# Nanobody substitutions against a bacterial DUF1840 protein

The surface this nanobody covers on its target, a bacterial DUF1840 domain-containing protein, is mostly helical, with a few loop residues. It mixes charged glutamates and lysines with nonpolar leucines and alanines.

Target sequence: MLVTFSCDVYPNTTYFGDIAQTLLKMMGKRGNVPGAILAKDVPIALEQLQSALEKQKTQSSVNSDDETDAGQKHWKEKPVPLAHRALPLIELLTAAAKANCNVMWDRN

Starting nanobody: QVQLVETGGGLVQPGGSLRLSCAASGFTFIINIMGWARQVPGKGLEWVSYILNDRFIEYQSSVKGRFTISRDNAKSTVYLQMNSLKPEDTAVYYCARARLDMEGGQVVAEMAYWGQGTQVTVSS

Predicted starting complex, target first:
Amino acid sequence: MLVTFSCDVYPNTTYFGDIAQTLLKMMGKRGNVPGAILAKDVPIALEQLQSALEKQKTQSSVNSDDETDAGQKHWKEKPVPLAHRALPLIELLTAAAKANCNVMWDRN
Amino acid sequence: QVQLVETGGGLVQPGGSLRLSCAASGFTFIINIMGWARQVPGKGLEWVSYILNDRFIEYQSSVKGRFTISRDNAKSTVYLQMNSLKPEDTAVYYCARARLDMEGGQVVAEMAYWGQGTQVTVSS
């Protein structure tokens, strides 16, 4: 399942449904699809997402330092951190907040 | 630990150019708005420019067309290219992490996330 986030002032951003629900919960939402955030609430949602991503990166970094330095890791690709994958949504939320626009999400 | 370290200031004649750099560490650089503020002698602190990405860049009207902000996310570094410098650009320039305020979505600097500043002096 693919979930697309949209607003009137920025290109759409699409995620796999499990990632989209994780990001929605980080924004302080229940993760229901479809859904919307009123323009006035977009700055709060963006701050909640950024704060949650920072906490996850700190916890993930601590957990991975000792366990992932084994020699077998040398030939595996590193996974893309959730914060990097969330950047398009952060950009969309930032643009919407600046323009005072609603943000919506729905199934493709 | 959060660190923001500015470099590239100096003395320059009017019409000259400088490039400021800000090396950031201790936080997730790519998801945050970064910016430059300045402390002009005899005046308060004012913002200069901020950036999230190539579609989200703003400038104070007095520097628009002369200054260019950019960022290198791989190096966690933000830059300010300052061209056509004027004596009124003389200030201590600070790198800062910014956020949108809750009421109007205006960009504000976060108090805990400032560098020590770099002096820019534009004088004959």
């Amino acid at each position: 399942m693919l979930v697309t986030f949209s607003c009137d002032v920025y290109p759409n951003t699409t995620y796999f449904g499990d990632i989209a629900q994780t990001l929605l919960k980080m924004m302080g939402k229940r993760g229901n699809v479809p859904g919307a955030i009123l323009a006035k609430d977009v700055p709060i949602a963006l701050e909640q997402l950024q704060s949650a991503l920072e906490k996850q990166k700190t916890q993930s970094s601590v957990n991975s330092d000792d366990e992932t330095d084994a020699g077998q890791k040398h030939w595996k690709e590193k996974p893309v951190p959730l914060a990097h994958r969330a950047l398009p949504l952060i950009e969309l939320l930032t643009a919407a907040a600046k323009a005072n626009c609603n943000v919506m999400w729905d199934r493709n | 630990q959060v660190q923001l370290v500015e470099t590239g200031g100096g003395l320059v004649q009017p019409g000259g150019s400088l490039r400021l750099s800000c090396a950031a560490s201790g936080f997730t650089f790519i998801i945050n708005i970064m910016g430059w503020a300045r402390q002009v002698p005899g005046k308060g602190l004012e913002w200069v420019s901020y950036i999230l990405n190539d579609r989200f860049i703003e400038y104070q009207s007095s520097v628009k067309g002369r200054f260019t902000i950019s960022r290198d996310n791989a190096k966690s570094t933000v830059y300010l290219q300052m061209n056509s410098l004027k004596p009124e650009d003389t200030a201590v320039y600070y790198c800062a992490r910014a956020r949108l305020d809750m009421e109007g979505g205006q960009v504000v600097a976060e108090m805990a996330y400032w560098g020590q500043g770099t002096q820019v002096t534009v004088s004959s």

All structures and outcomes here are computational predictions, untested by experiment. Numbering runs sequentially along each chain, without an antibody scheme.

Each step alters the reference, meaning the best binder so far, and its substitutions carry forward only if they improve on it. The first reference is the starting nanobody, which cannot be placed reliably on the target.

## 1. Ile31His and Leu100Tyr

Ile31His in CDR1 and Leu100Tyr in CDR3 are together predicted to destabilize the complex. Both replace aliphatic side chains with more polar rings, but neither design has a dependable binding geometry, so contacts cannot explain the result.

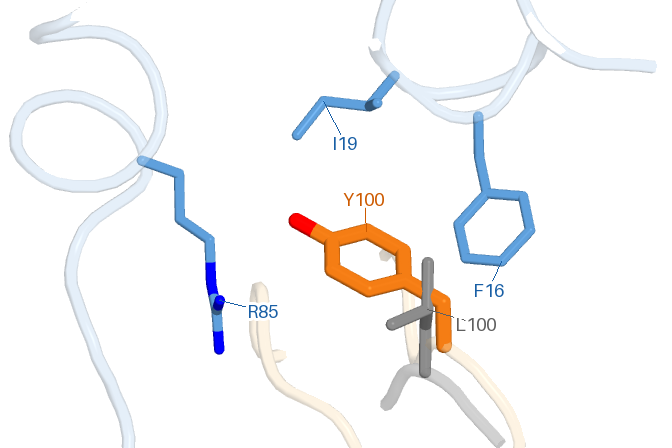
Leu100Tyr, with the old binder overlaid on the new pose, shows the old side chain in gray, the new in orange and target Phe16, Ile19 and Arg85 in blue. In every panel, a dashed line is a polar contact in that particular model; the text goes by what most predictions agree on, which may be fewer bonds.

## 2. Thr28Asn, Ile30Ala and Arg55Phe

Combining Thr28Asn and Ile30Ala in CDR1 with Arg55Phe in CDR2 is predicted to destabilize the complex. CDR1 loses nonpolar bulk and CDR2 a positive charge, but placement remains too uncertain to say which matters.

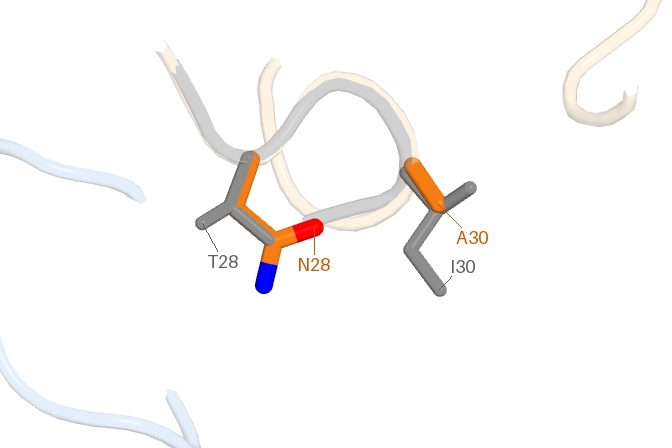
Thr28Asn and Ile30Ala, with the old binder overlaid on the new pose and no target residue close enough to draw.

## 3. Asn32Tyr, Asp54Pro and Met102Arg

Asn32Tyr in CDR1, Asp54Pro in CDR2 and Met102Arg in CDR3 are predicted to stabilize the complex, and this variant becomes the reference.

The binder now has a defined position. Its Tyr32 lies against target Gln50 and Glu54 and hydrogen bonds to the latter, a job suited to a ring bearing a hydroxyl. Binder Arg102 contacts target Ile44 and forms a salt bridge with target Glu47, while binder Pro54 has no consistent partner. This step cannot divide the credit among them.

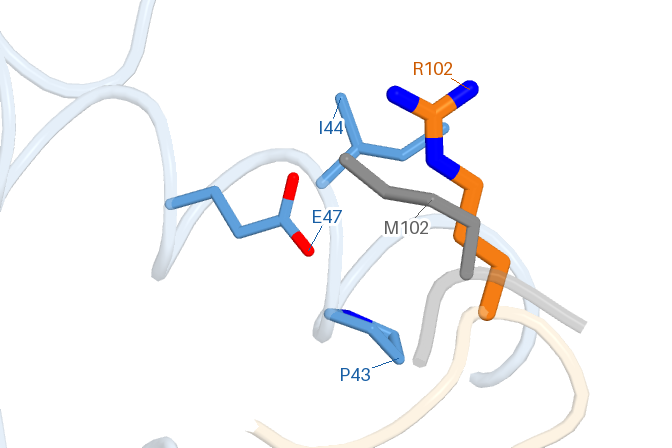
Met102Arg beside target Pro43, Ile44 and Glu47.

## 4. Arg102Met

Arg102Met in CDR3 leaves predicted stability about the same, so the reference keeps arginine. Methionine gives up the salt bridge but rests against target Pro43, Ile44 and Glu47, which may compensate. The previous gain therefore probably owes more to binder Tyr32, Pro54 or both.

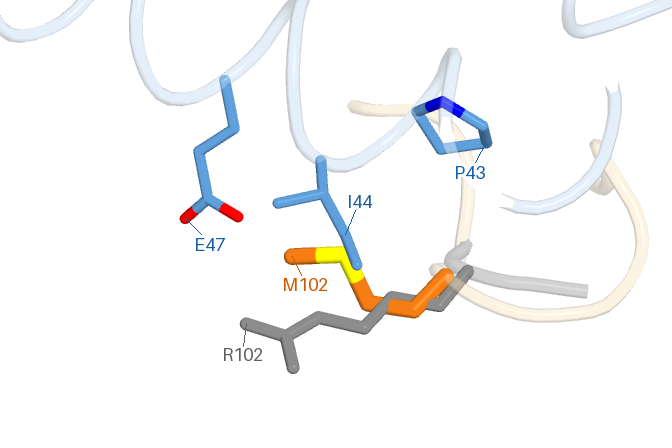
Arg102Met with target Pro43, Ile44 and Glu47.

## 5. Phe56Tyr

The CDR2 substitution Phe56Tyr is predicted to destabilize the complex. Either ring meets target Thr94, Ala95 and Lys98, and binder Thr28 even gains contact with target Lys57, so the contacts do not explain the loss. Possibly the added hydroxyl sheds water without finding a hydrogen bond partner.

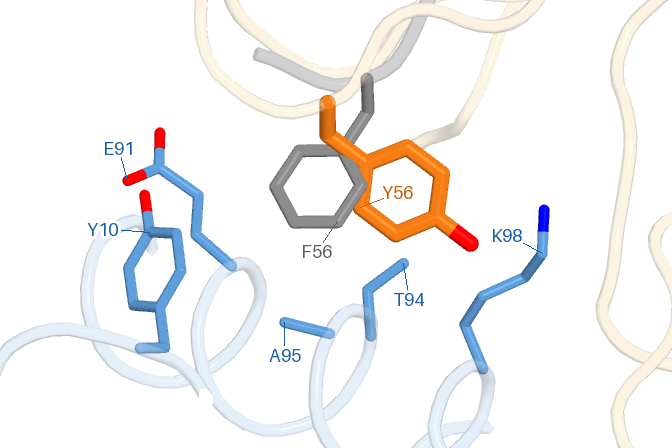
Phe56Tyr among target Tyr10, Glu91, Thr94, Ala95 and Lys98.

## 6. Phe27Lys, Arg97Lys and Gly104Trp

Phe27Lys in CDR1, with Arg97Lys and Gly104Trp in CDR3, is predicted to destabilize the complex severely. In the reference, binder Phe27 and Arg97 only graze target Glu54, and binder Gly104 brushes target Ala97. The variant cannot be placed reliably. With so little direct contact at stake, altered loop shape is a plausible cause.

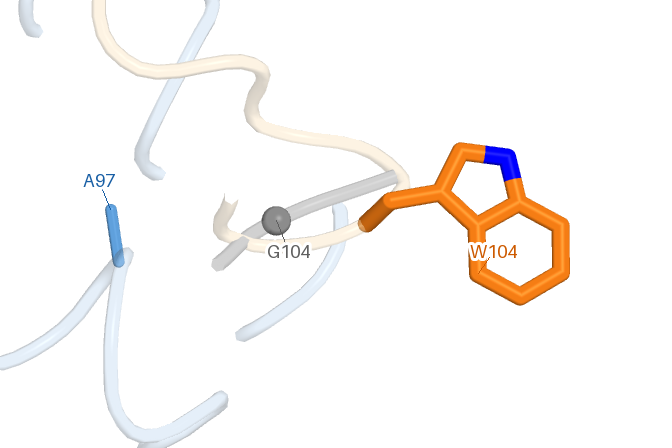
Gly104Trp near target Ala97, with the variant overlaid on the earlier design's pose.

## 7. Phe27Ser, Asn53His and Arg102Met

A large destabilization is predicted for Phe27Ser in CDR1, Asn53His in CDR2 and Arg102Met in CDR3. The binding geometry becomes uncertain. Arg102Met was neutral alone, which points toward the other two: serine removes a ring that may support CDR1, and histidine may not reproduce the hydrogen bond from binder Asn53 to target Glu91.

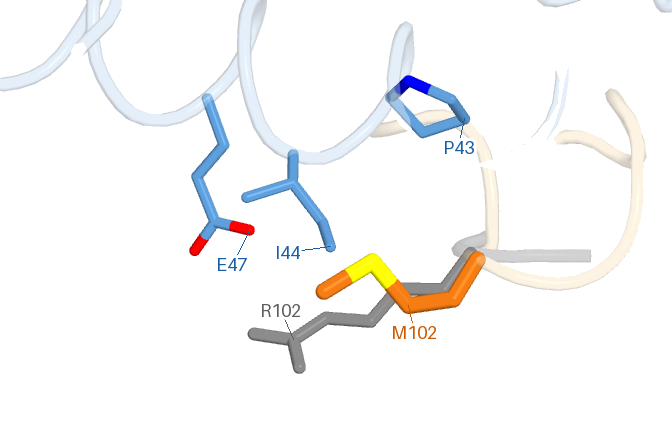
Arg102Met alongside target Pro43, Ile44 and Glu47.

## 8. Gly105Phe

Gly105Phe in CDR3 is predicted to destabilize the complex greatly. The glycine makes only glancing contact with target Ala97 and Lys98, yet replacing it leaves the binder without a settled position. There may be no room for a ring, or the loop may need backbone angles that favor glycine.

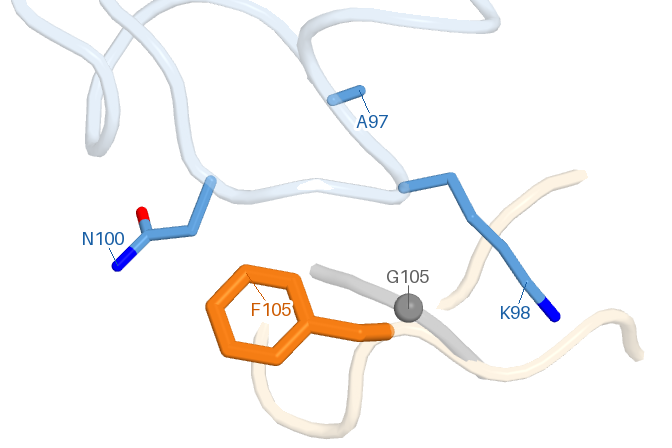
Gly105Phe near target Ala97, Lys98 and Asn100.

## 9. Phe27Ala and Thr28Tyr

The neighboring CDR1 substitutions Phe27Ala and Thr28Tyr are predicted to destabilize the complex sharply. Binder Thr28 holds target Glu54 through backbone and side-chain hydrogen bonds in the reference, whereas the variant has no trustworthy placement. Tyrosine probably puts its hydroxyl too far out to replace threonine's, though losing binder Phe27 could matter as much.

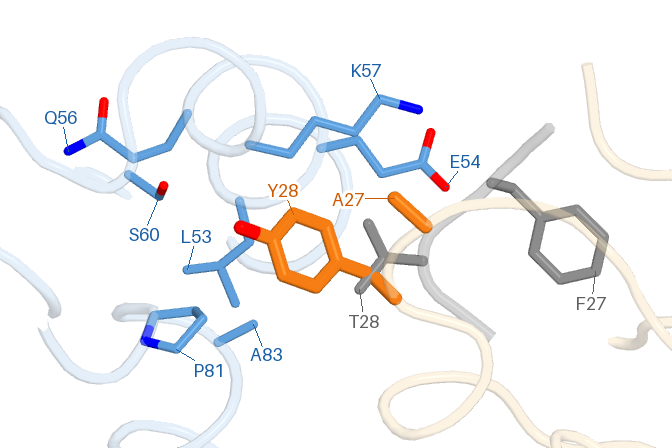
Thr28Tyr and Phe27Ala with target residues including Leu53, Glu54, Lys57 and Ala83.

## 10. Leu52Ser and Leu100Glu

Together, Leu52Ser in CDR2 and Leu100Glu in CDR3 are predicted to destabilize the complex heavily. In the reference, binder Leu52 sits against target Glu91 and Thr94, and binder Leu100 against target Thr94, Ala97 and Lys98. The variant's position is unresolved, perhaps because polar replacements strip the nonpolar cover from this helix.

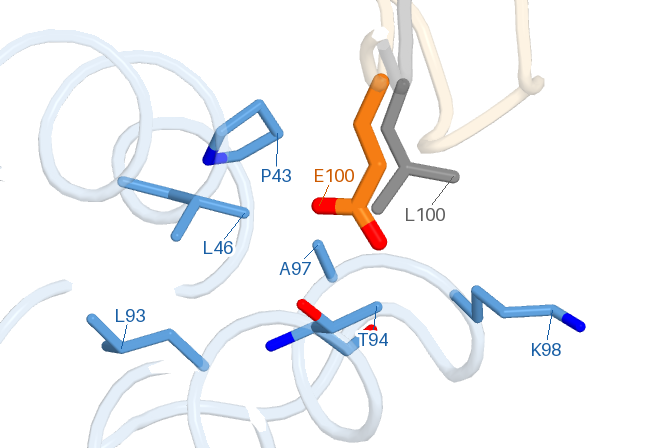
Leu100Glu, overlaid on the earlier design's pose, near target residues including Pro43, Thr94, Ala97 and Lys98.

## 11. Thr28Gln and Leu52Asp

Thr28Gln in CDR1 and Leu52Asp in CDR2 bring a large predicted destabilization. No reliable geometry remains. Glutamine may be too long to copy threonine's hydrogen bonding to target Glu54, and aspartate would put a negative charge where leucine met target Glu91, inviting repulsion.

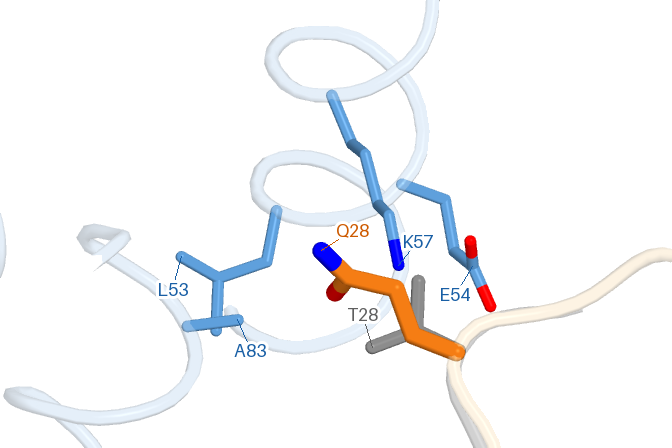
Thr28Gln, overlaid on the earlier design's pose, with target Leu53, Glu54, Lys57 and Ala83.

## 12. Pro54Asp and Asp101Ile

Pro54Asp in CDR2 and Asp101Ile in CDR3 are predicted to stabilize the complex, and both enter the reference.

Neither new residue touches the target consistently, and the old binder Asp101 only skimmed target Pro43, so the effect looks indirect. Binder Arg102 leaves target Ile44 and Glu47 to lie against target Lys40 and hydrogen bond to target Asn100. Binder Val107 also gains contact with target Ala97. CDR3 appears to settle differently, although either substitution could be responsible.

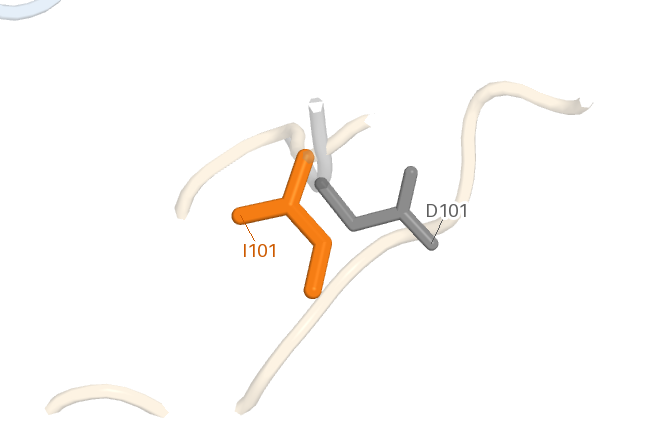
Asp101Ile, with no target residue close enough to draw.

## 13. Arg102Met and Ala109Pro

Predicted stability is essentially unchanged by Arg102Met and Ala109Pro in CDR3, so neither is kept. Methionine contacts target Asn100 but loses arginine's hydrogen bonds to that residue and to the backbone of target Ala39 and Lys40. Binder position 109 has no lasting contact either way. Shifts elsewhere, including binder Phe56 meeting target Tyr10 and Glu91, may offset the losses.

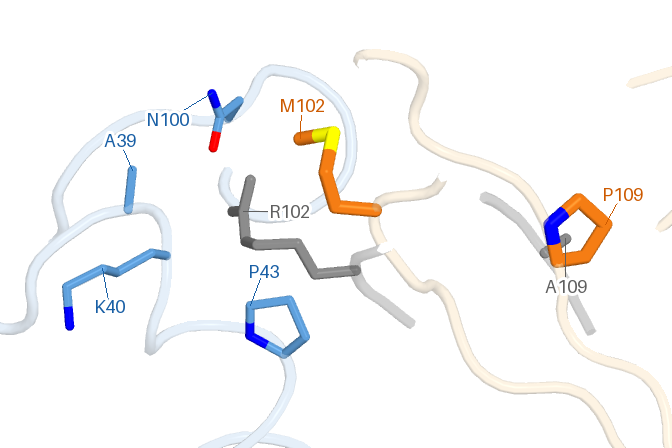
Arg102Met and Ala109Pro with target Ala39, Lys40, Pro43 and Asn100.

## 14. Thr28Tyr, Ile31Phe and Tyr32Thr

Changing CDR1 through Thr28Tyr, Ile31Phe and Tyr32Thr is predicted to destabilize the complex severely. In the reference, binder Thr28 hydrogen bonds to target Glu54 and Lys57, and binder Ile31 nestles among target Gln50, Leu53 and Ile90. The variant loses its defined placement. Rings may crowd both sites, while threonine probably lacks the reach of binder Tyr32.

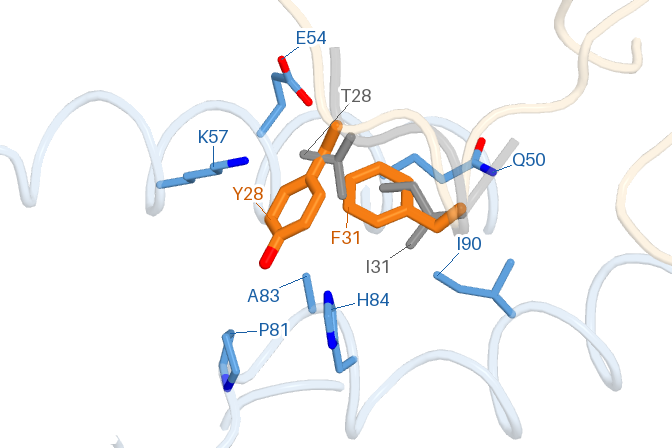
Ile31Phe and Thr28Tyr among target residues including Gln50, Glu54, Lys57 and Ile90.

## 15. Ile31Val, Tyr32Asn and Val107Phe

Ile31Val and Tyr32Asn in CDR1, plus Val107Phe in CDR3, are predicted to destabilize the complex greatly. The binder cannot be positioned with confidence. Smaller CDR1 residues would cover less of the target helix bearing Gln50 and Glu54, and phenylalanine might not fit where valine meets target Ala97. These effects cannot be separated here.

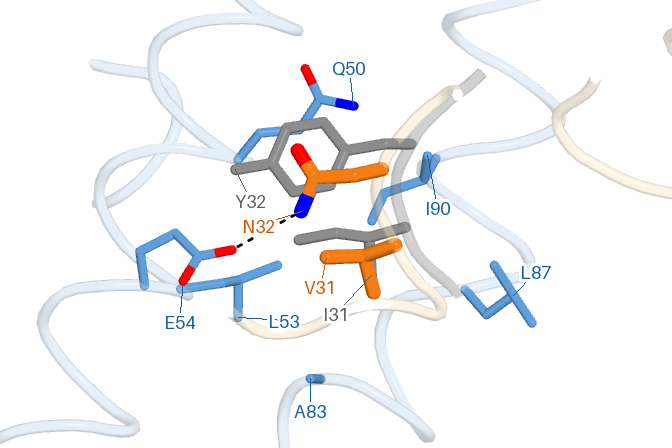
Ile31Val and Tyr32Asn facing target residues including Gln50, Leu53, Glu54 and Ile90.

## 16. Arg102Phe

Arg102Phe in CDR3 is predicted to stabilize the complex and joins the reference. Phenylalanine stays against target Lys40 while giving up arginine's hydrogen bonds, and binder Ile33 eases away from target Thr94.

A flat, neutral ring may suit the hydrocarbon stem of that lysine. Removing the positive charge seems insufficient by itself, since the methionine variants brought no gain.

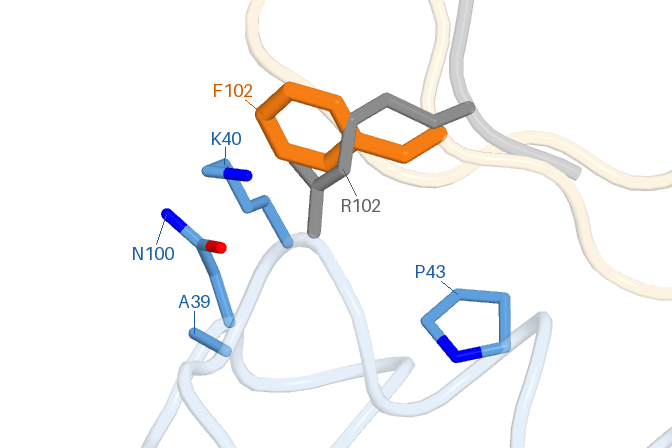
Arg102Phe beside target Ala39, Lys40, Pro43 and Asn100.

## 17. Leu52Val and Arg99Phe

The prediction for Leu52Val in CDR2 with Arg99Phe in CDR3 is a strongly destabilized complex. The shorter valine keeps contact with target Thr94 but loses target Glu91. Binder Arg99 formed a salt bridge with target Glu47, which phenylalanine hardly reaches and cannot pair with by charge. Binder Thr28 also loses its hydrogen bond to target Lys57, suggesting wider loosening.

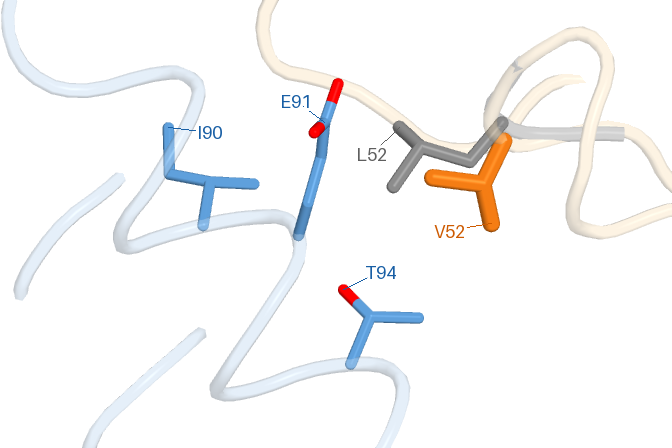
Leu52Val near target Ile90, Glu91 and Thr94.

## 18. Phe102Lys

Phe102Lys in CDR3 is predicted to destabilize the complex. The ring's contact with target Lys40 gives way to a faint touch on target Lys40 and Asn100, and binder Glu58 loses its salt bridge with target Lys98. Poorer packing and like-charge repulsion may outweigh the renewed contact between binder Ile33 and target Thr94.

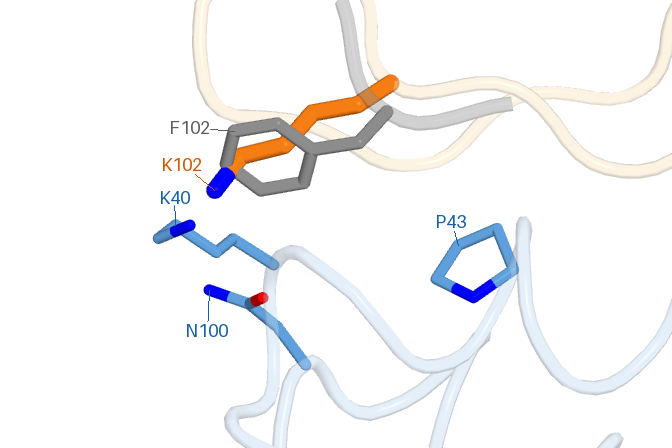
Phe102Lys with target Lys40, Pro43 and Asn100.

## 19. Ile33Val, Leu52Val and Leu100Thr

Ile33Val in CDR1, Leu52Val in CDR2 and Leu100Thr in CDR3 are predicted to destabilize the complex sharply. Both valines keep their predecessors' partners, while threonine trades leucine's light contacts for target Leu46.

Binder Phe102 gains target Ala97 and Lys98, but binder Tyr32 loses target Glu54 and binder Thr28 loses its hydrogen bond to target Lys57. The smaller side chains may shift the binder at CDR1's expense.

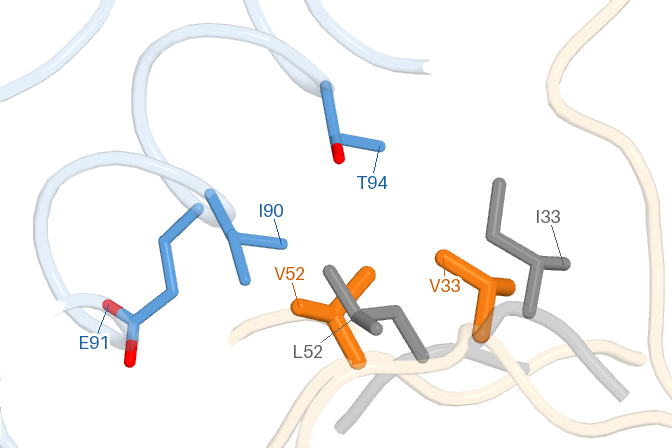
Leu52Val and Ile33Val beside target Ile90, Glu91 and Thr94.

## What this target wants from a binder

The best design comes from step 16 and is predicted to form a far more stable complex than the start, with a confidently modelled interface. Its net substitutions are Asn32Tyr, Asp101Ile and Met102Phe.

Final nanobody: QVQLVETGGGLVQPGGSLRLSCAASGFTFIIYIMGWARQVPGKGLEWVSYILNDRFIEYQSSVKGRFTISRDNAKSTVYLQMNSLKPEDTAVYYCARARLIFEGGQVVAEMAYWGQGTQVTVSS

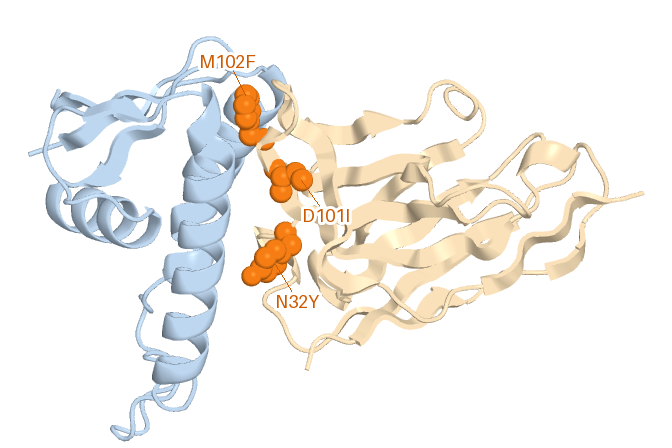
The whole final complex, with the target pale blue, the binder pale orange and side chains that differ from the start as orange spheres.

In CDR1, the predictions favor hydroxyl-bearing Thr28 and Tyr32 for hydrogen bonding to target Glu54. Aliphatic residues accompany them: binder Ile30 against target His84 and Leu87, and binder Ile31 against target Gln50, Leu53, Ala83 and Ile90.

In CDR2, they favor nonpolar Leu52 and Phe56 over the helix around target Thr94. Binder Asn53 and Glu58 supply polar partners for target Glu91 and Lys98, respectively, while binder Arg55 lies along target Tyr10 and Pro11.

In CDR3, they favor positive Arg99 opposite target Glu47, aromatic Phe102 against target Lys40 and compact Val107 against target Ala97.

Single substitutions in the binder argue against tyrosine at 56, lysine at 102 and phenylalanine at 105. Combined substitutions suggest, less certainly, avoiding the loss of binder Phe27, Tyr32 or Arg99, larger residues at 28, and smaller or polar ones at 52 and 100.